Client: The target is the DRBM domain of the double-stranded RNA-specific editase Adar from Drosophila melanogaster: QPKNTVAMLNELRHGLIYKLESQTGPVHAPLFTISVEVDGQKYLGQGRSKKVARIEAAATALRSFIQ

The starting antibody Fv, numbered sequentially along each chain, is: VH: EVQLVESGGGLVQPGGSLRLSCAASGFTFSYFFMNWVRQAPGKGLEWVGEIRSKSLKYTTHYAESVKGRFTISRDDSKNSLYLQMNSLKTEDTAVYYCARLSTDDYWSENPEYFESPWGQGTTVTVSS VL: DIVMTQTPLSLSVTPGQPASISCKSSQSLDYDDDDAEFNWVLQKPGQSPQRLIYEVSKRDSGVPDRFSGSGSGTDFTLKISRVEAEDVGVYYCMQAEVLATFGQGTKLEIK

The two are predicted to dock like this:
Amino acid sequence: QPKNTVAMLNELRHGLIYKLESQTGPVHAPLFTISVEVDGQKYLGQGRSKKVARIEAAATALRSFIQ
Amino acid sequence: EVQLVESGGGLVQPGGSLRLSCAASGFTFSYFFMNWVRQAPGKGLEWVGEIRSKSLKYTTHYAESVKGRFTISRDDSKNSLYLQMNSLKTEDTAVYYCARLSTDDYWSENPEYFESPWGQGTTVTVSS
Amino acid sequence: DIVMTQTPLSLSVTPGQPASISCKSSQSLDYDDDDAEFNWVLQKPGQSPQRLIYEVSKRDSGVPDRFSGSGSGTDFTLKISRVEAEDVGVYYCMQAEVLATFGQGTKLEIK
């Protein structure tokens, strides 16, 4: 299994909270926007499922750790 | 400890009004969608409606059987959920529960985000 | 509204025997990449409802492993491998994908 970005981010910071910010689009094709706050900064991710949106939010946050 | 405590039930005549309250404690109330569910005497559970979190603009949704007559509201500063019931009918007679029904409002490895608490219920009787 | 239909509506089971409850939704609850928001709720006599199983098959804390949930799409099942006296009550399926709706309930009694 490829590494889950949510699991990777949890290794760096415990107790992170992912929040559903919006759910738009038709019922059969929703677009979810989810945020995670890390060290006072909010990072967003979008996806066609809540899981994908969480993975993308975590990916965005992880990119900040590299910089 | 997570708790939900309903209050405000009572006896009311058809056509009357009643306001129910639900006091929440033990969790970050503002993060979660909240629901009202009712159970008529000897009957099953019936979803009444939901109110979403502040981030989703407190949007409300209702079962068709109560739409236009019931209004759900919340006050996050008081950790409280409300149900305003107008134009009551005898078929609205039930025990009313407040509850968290979804696990997807907020996600965390913290187990409190997977809890689904229900209150003890408050009884509404609509009778002439 | 998504209609949830339970069968049977009543069960009478000899202690130690298995039990199975079916729930059928009027629309598929499969969303891409996510476990369905499909739960089993138990209301014991004189008590408030309490969730037993969430996301189809995940047991809540303190729920014995003799309870198992399964299913996908429109067809879901709760199984109790060995019924005990403490299992009496009314079992409801419910979905929380599109608002929330409950099945009619299945009353479990000891024979």

Consultant: Every structure and binding effect here is a computed prediction, not a measurement.

Client: In the first trial, would heavy-chain E109D loosen the antibody's grip?

Consultant: No, its predicted grip stays about the same. Glu109 only grazes target Asn10 and Leu16, while the shorter Asp109 hydrogen-bonds to the backbone of target Gly15. That brings no clear advantage, so the starting sequence remains the working design.

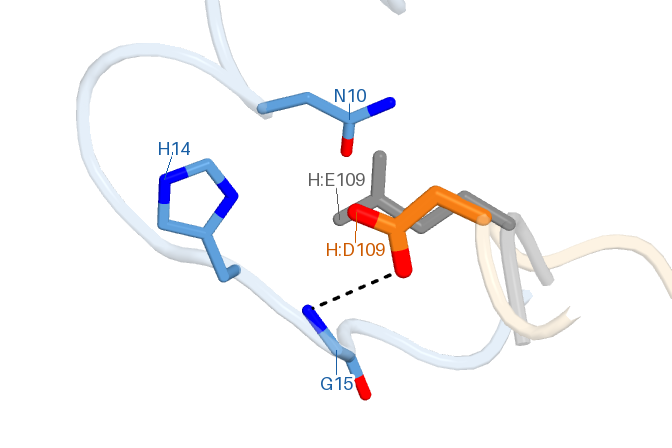
Heavy-chain E109D, with the old side chain gray, the new one orange, and target Asn10, His14 and Gly15 blue. In every panel, a dashed line is a polar contact in that particular model; the text counts only contacts that most of the models share.

Client: What's the effect of heavy-chain L56M, D105N and E109D together?

Consultant: Neutral, as modelled. Asn105 forms a backbone-to-backbone hydrogen bond with target Leu20, which Asp105 hardly reaches, and Asp109 bonds to target His14. Met56 keeps target Leu20 but gives up Ser22. None is carried forward.

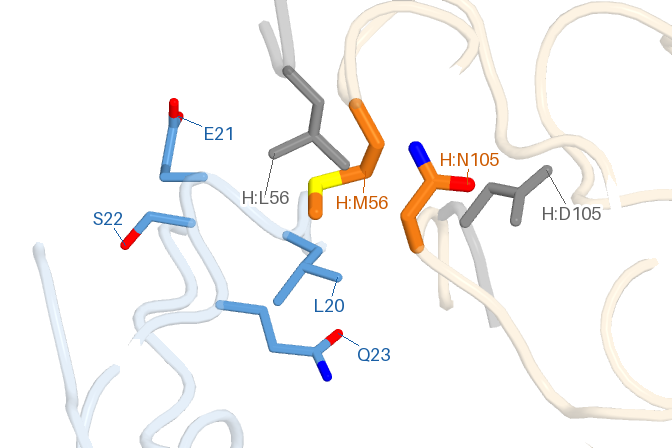
Heavy-chain L56M and D105N beside target Leu20 through Gln23.

Client: Would heavy-chain L56M alone be a step backward?

Consultant: No, the prediction is more like standing still. Methionine lies against target Leu20 and Ser22, as leucine does, and also reaches Gln23. Either hydrophobic side chain seems to serve, and leucine stays.

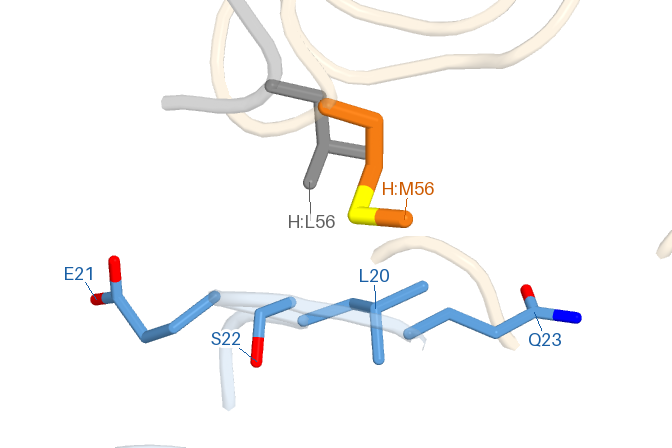
Heavy-chain L56M with target Leu20, Ser22 and Gln23.

Client: Would a variant with heavy-chain Y31D, R52K, D105N and Y106I outcompete the working design?

Consultant: Yes, it is predicted to. Asp31 forms a salt bridge with target Lys19, where Tyr31 has no lasting contact, and Asn105 pairs backbones with target Leu20. Ile106 touches target Ile17 and Lys19 more lightly than tyrosine, and neither residue at 52 steadily engages the target. The charge and backbone pairing may explain the gain, though no substitution is isolated. All four are kept.

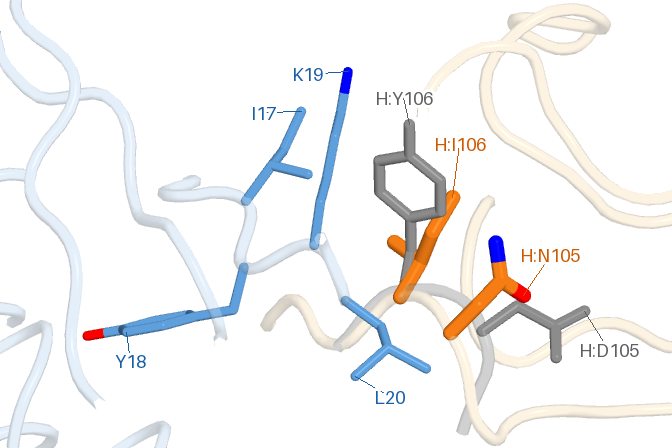
Heavy-chain D105N and Y106I along target Ile17 through Leu20.

Client: Is binding impaired by heavy-chain L56M and E109D with light-chain F38L?

Consultant: Not at all; predicted binding is enhanced. Position 109 trades a hydrogen bond to target Asn10 for one to the Gly15 backbone. Met56 holds target Leu20 but drops Glu21, and light-chain 38 has no stable target contact either way. These exchanges don't readily explain the gain, but all three join the working design.

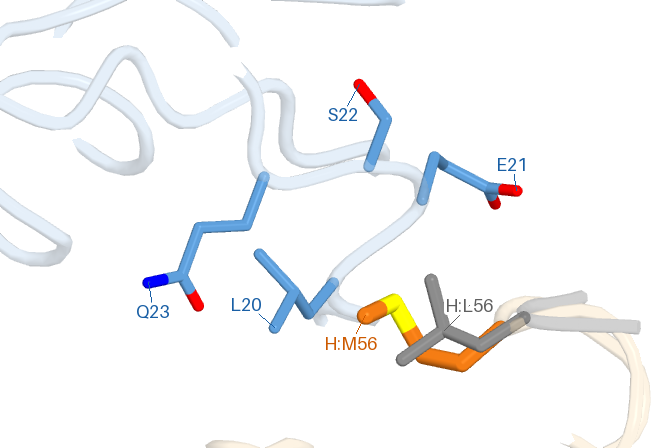
Heavy-chain L56M near target Leu20 and Glu21.

Client: Would the antibody lose grip with heavy-chain W107F and S108L plus light-chain D34Q?

Consultant: Yes, its modelled grip loosens sharply, and no reliable bound structure emerges. In the working design, Trp107 rests against target Tyr18 and Arg54, Ser108 hydrogen-bonds to the target's Leu16 backbone, and Asp34 forms a salt bridge with target Arg54. The smaller ring, missing hydroxyl or lost charge could each be responsible. The set is dropped.

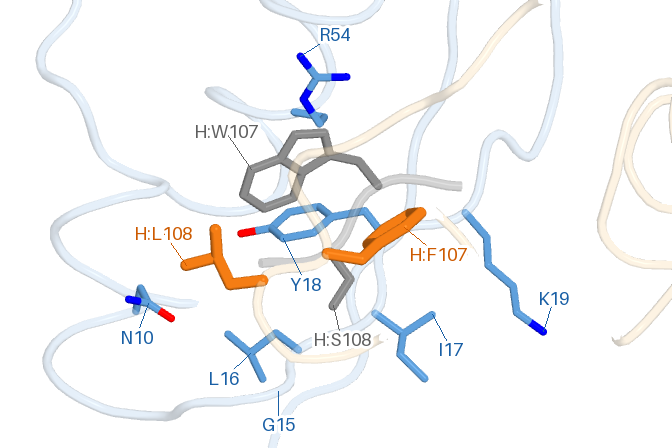
Heavy-chain W107F and S108L with target Leu16, Tyr18 and Arg54.

Client: What's the effect of light-chain D32K and V98R?

Consultant: Positive, by prediction. Asp32 only brushes target Ser49 and Lys50, whereas Lys32 settles against Arg48 and Ser49. Arg98 reaches target Val27, which valine does not. Light-chain Tyr31 also gains contact with target Pro30 and the Arg48 backbone, although light-chain Asp34 loses its salt bridge. Longer side chains may help seat the light chain on these target loops. Both are kept.

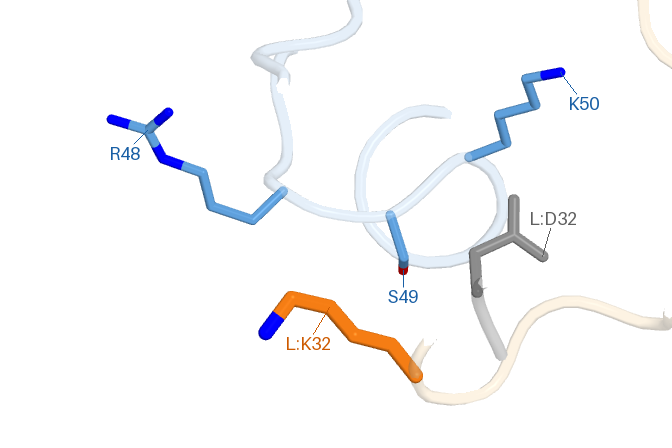
Light-chain D32K beside target Arg48, Ser49 and Lys50.

Client: Would heavy-chain I106Y, restoring the tyrosine, be a step backward?

Consultant: Yes, predicted binding worsens greatly. Both residues now lie against target Ile17 and Lys19, so the local contacts don't explain it. Farther away, light-chain Tyr31 loses target Pro30 and Arg48, suggesting that the bulkier ring shifts how the antibody sits. This trial isolates isoleucine's advantage in the working design, and it stays.

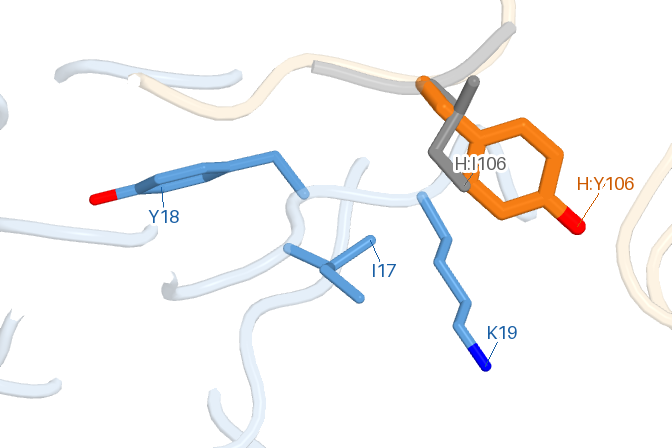
Heavy-chain I106Y with target Ile17, Tyr18 and Lys19.

Client: Would heavy-chain S108L and Y113M with light-chain K32E and R98V outcompete the working design?

Consultant: No, that variant is expected to lose badly, and it cannot be placed on the target with confidence. The substitutions remove the hydroxyl that bonds to target Leu16 and replace side chains resting on target Ile17, Arg48, Ser49 and Val27. The blame can't be divided, and none is kept.

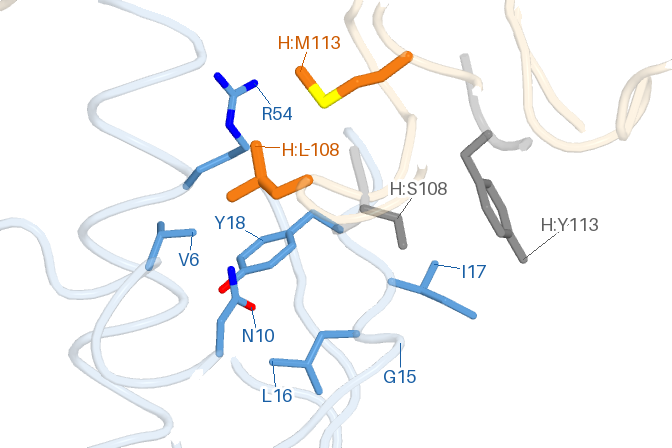
Heavy-chain S108L and Y113M near target Leu16 and Ile17.

Client: Is binding impaired by heavy-chain M56L and N105D with light-chain K32D and R98V?

Consultant: Yes, severely, in the prediction. Leu56 still covers target Leu20 and Glu21, and Asp105 keeps the backbone bond while adding a salt bridge to target Lys50. But position 32 leaves target Arg48 and Ser49 for Val52, Val98 loses target Val27, and light-chain Tyr31 and Asp33 lose hydrogen bonds. The light-chain losses plausibly outweigh the new bridge. The working design stands.

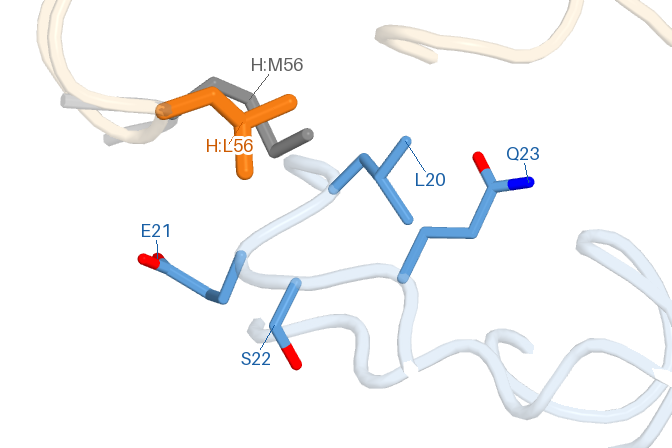
Heavy-chain M56L beside target Leu20, Glu21 and Ser22.

Client: Would heavy-chain I106Y with light-chain K32G, D35P and R98N loosen the grip?

Consultant: Yes, the computed grip is far looser. Gly32 gives up target Arg48 and Ser49, Pro35 loses aspartate's salt bridge to target Lys51, and Asn98 leaves target Val27 and merely skims Gln23. Tyr106 keeps target Ile17 and Lys19, but is costly even alone, so the light chain's share is uncertain. All are discarded.

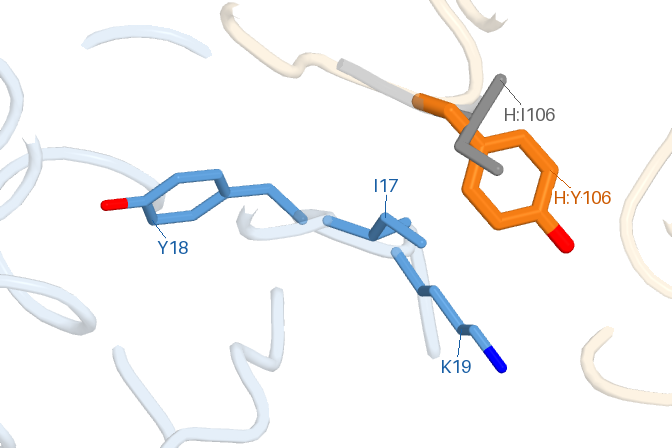
Heavy-chain I106Y alongside target Ile17 through Lys19.

Client: Briefly, what's the effect of heavy-chain D31Q and S108M with light-chain D35W?

Consultant: Strongly negative, as predicted, with no trustworthy complex to inspect. Asp31 and Asp35 pair with target Lys19 and Lys51 respectively, and neutral replacements cannot form those salt bridges. Methionine also lacks serine's hydroxyl for the target's Leu16 backbone. Any of these could matter, and none is adopted.

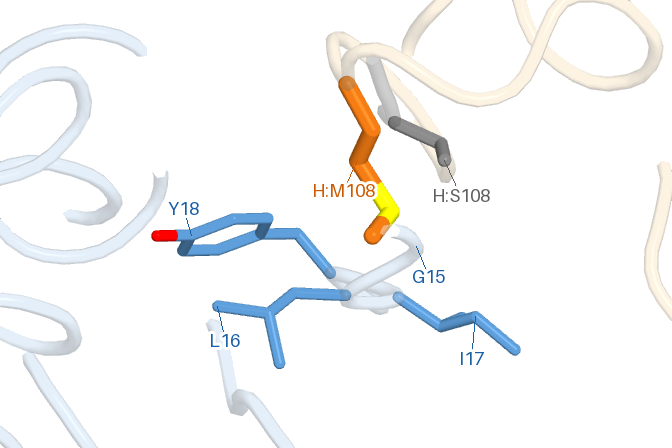
Heavy-chain S108M near target Gly15 through Tyr18.

Client: Would light-chain Y31M and D33E be a step backward?

Consultant: No, predicted binding hardly moves. Met31 loses tyrosine's contacts with target Pro30, Arg48 and Ser49. Glu33 keeps aspartate's hydrogen bonds to target Ser49 and Lys51 and adds a salt bridge to Arg48, although light-chain Lys32 now sits near that same positive charge. Gains and losses may cancel, and the working design is unchanged.

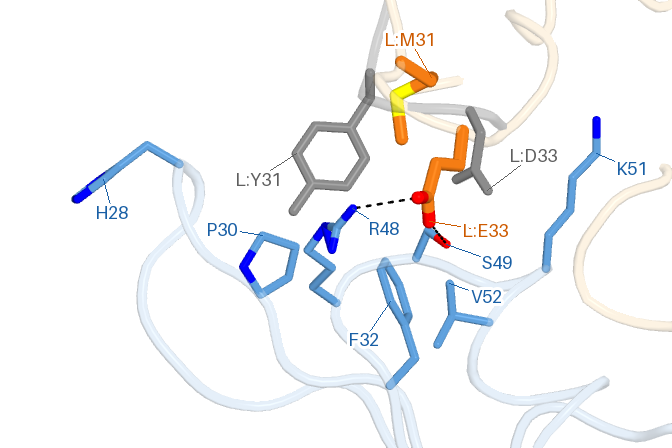
Light-chain Y31M and D33E with target Pro30, Arg48, Ser49 and Lys51.

Client: Would a variant with heavy-chain M56W, I106E and S108I outcompete the working design?

Consultant: No, it is predicted to fall far behind, with its binding position unresolved. Tryptophan may crowd target Leu20 through Ser22 where methionine fits, glutamate puts charge where Ile106 meets target Ile17 and Lys19, and Ile108 cannot replace serine's hydrogen bond to target Leu16. These are only possible causes, and the set is dropped.

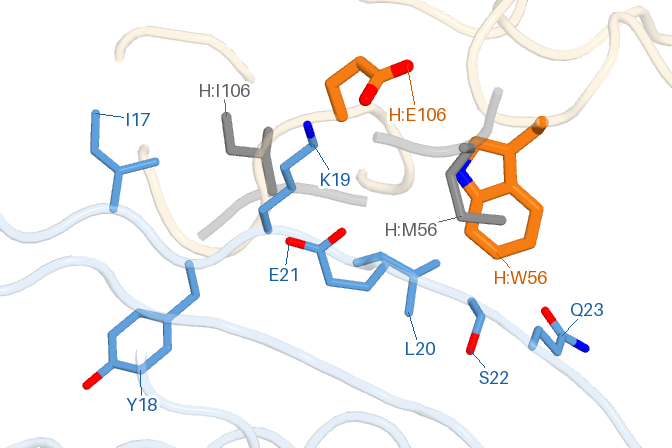
Heavy-chain M56W and I106E along target Ile17 through Gln23.

Client: Is binding impaired by heavy-chain F114Y?

Consultant: Not at all; it's enhanced in the model. Neither ring makes lasting contact with the target, so the contacts offer no explanation. The added hydroxyl might support the antibody loop's shape. Tyr114 enters the working design.

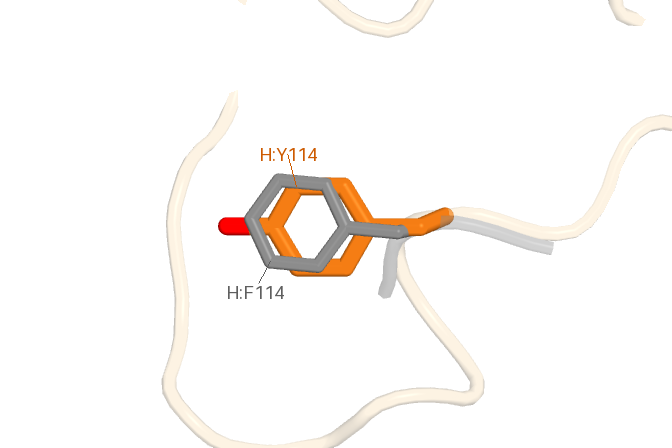
Heavy-chain F114Y, with no target residue close enough to draw.

Client: Would the antibody lose grip with heavy-chain D104T and light-chain Y31E?

Consultant: Yes, its grip is expected to loosen. Thr104 retains a backbone hydrogen bond to target Lys50 but loses aspartate's salt bridge and packing there. Glu31 loses tyrosine's hold on target Pro30 and the Arg48 backbone. Either loss could contribute, and neither substitution is kept.

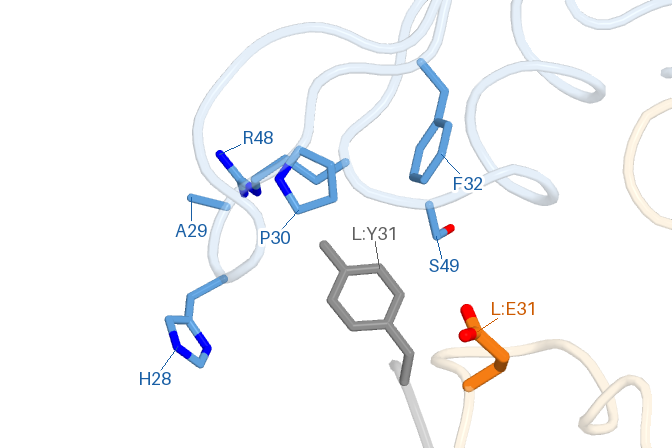
Light-chain Y31E near target Pro30, Arg48 and Ser49.

Client: In short, what's the effect of heavy-chain D31W, N105V and I106F with light-chain D34W?

Consultant: Very negative, by prediction, and no dependable bound arrangement appears. Bulky tryptophans replace Asp31, which pairs with target Lys19, and Asp34, which bonds to the target backbone at Lys50 and Lys51. Val105 and Phe106 may also disturb the fit along target Ile17, Lys19 and Leu20. None goes forward.

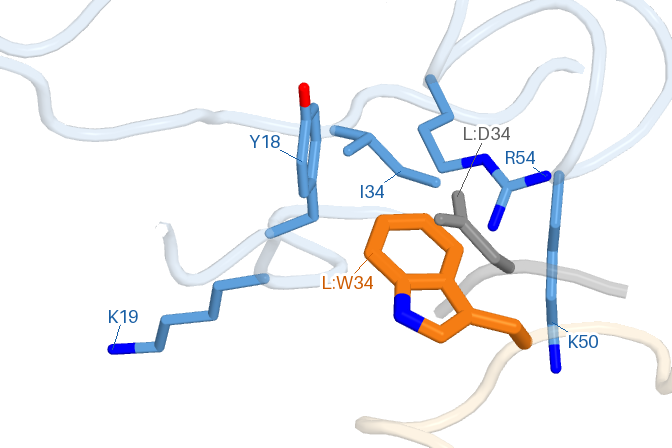
Light-chain D34W, with the old binder laid onto the new pose, near target Tyr18, Lys50 and Arg54.

Client: Would heavy-chain D104E be a step backward?

Consultant: No, in the model it amounts to standing still. Glutamate keeps the salt bridge and backbone hydrogen bond to target Lys50, though not the packing, suggesting that charge matters more than length here. Asp104 stays.

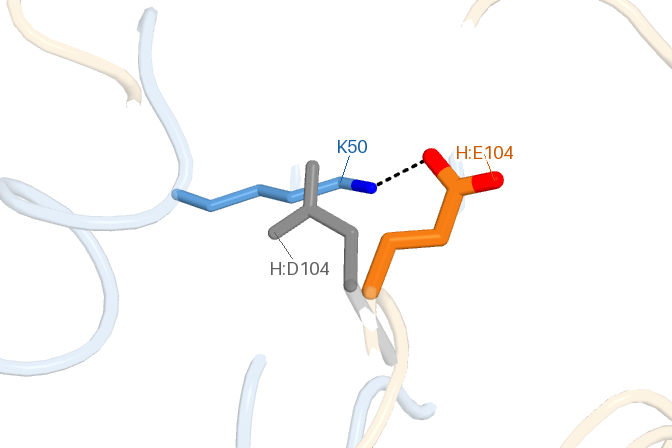
Heavy-chain D104E beside target Lys50.

Client: Which design comes out best overall?

Consultant: The working design after F114Y, which is predicted to bind far better than the start, with a confidently modelled interface. It carries heavy-chain Y31D, R52K, L56M, D105N, Y106I, E109D and F114Y, plus light-chain D32K, F38L and V98R.

Its sequence is: VH: EVQLVESGGGLVQPGGSLRLSCAASGFTFSDFFMNWVRQAPGKGLEWVGEIKSKSMKYTTHYAESVKGRFTISRDDSKNSLYLQMNSLKTEDTAVYYCARLSTDNIWSDNPEYYESPWGQGTTVTVSS VL: DIVMTQTPLSLSVTPGQPASISCKSSQSLDYKDDDAELNWVLQKPGQSPQRLIYEVSKRDSGVPDRFSGSGSGTDFTLKISRVEAEDVGVYYCMQAERLATFGQGTKLEIK

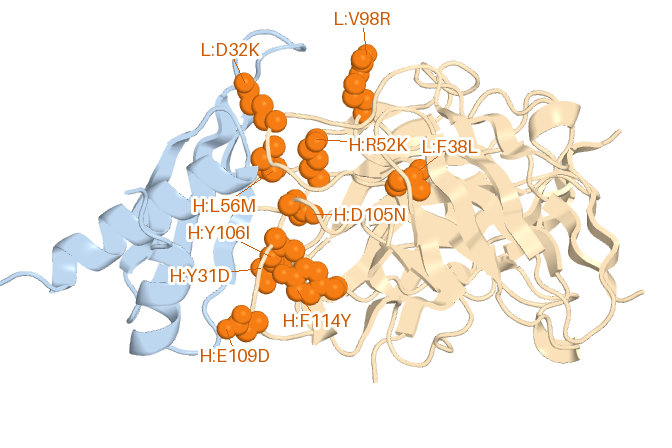
The whole final complex, with the target pale blue, the binder pale orange and side chains that differ from the start as orange spheres.

Client: What does this target want from a binder?

Consultant: The predictions favor a heavy chain that follows the target strand from Ile17 to Ser22. Heavy-chain Asn105 and Trp107 pair with its backbone, and the tryptophan also lies against target Ile34, Lys50 and Arg54. Heavy-chain Met56, Ile106 and Tyr113 supply hydrophobic packing, while the small Ser55 and Ser108 hydrogen-bond to the target backbone. Tyrosine is preferred to phenylalanine at heavy-chain 114, apparently indirectly.

They also favor acids facing the target's lysines: heavy-chain Asp31 for Lys19, either acid at heavy-chain 104 for Lys50, and light-chain Asp35 for Lys51. Light-chain Tyr31, Asp33 and Asp34 hydrogen-bond along target Arg48 to Lys51. Acid isn't preferred everywhere, however, since the long, basic light-chain Lys32 and Arg98 are favored as a pair.

The clearest thing to avoid is tyrosine at heavy-chain 106. Larger hydrophobic residues at heavy-chain 108 and removal of the lysine-facing acids also accompany weaker predicted binding, though always alongside other substitutions, so those warnings are less certain.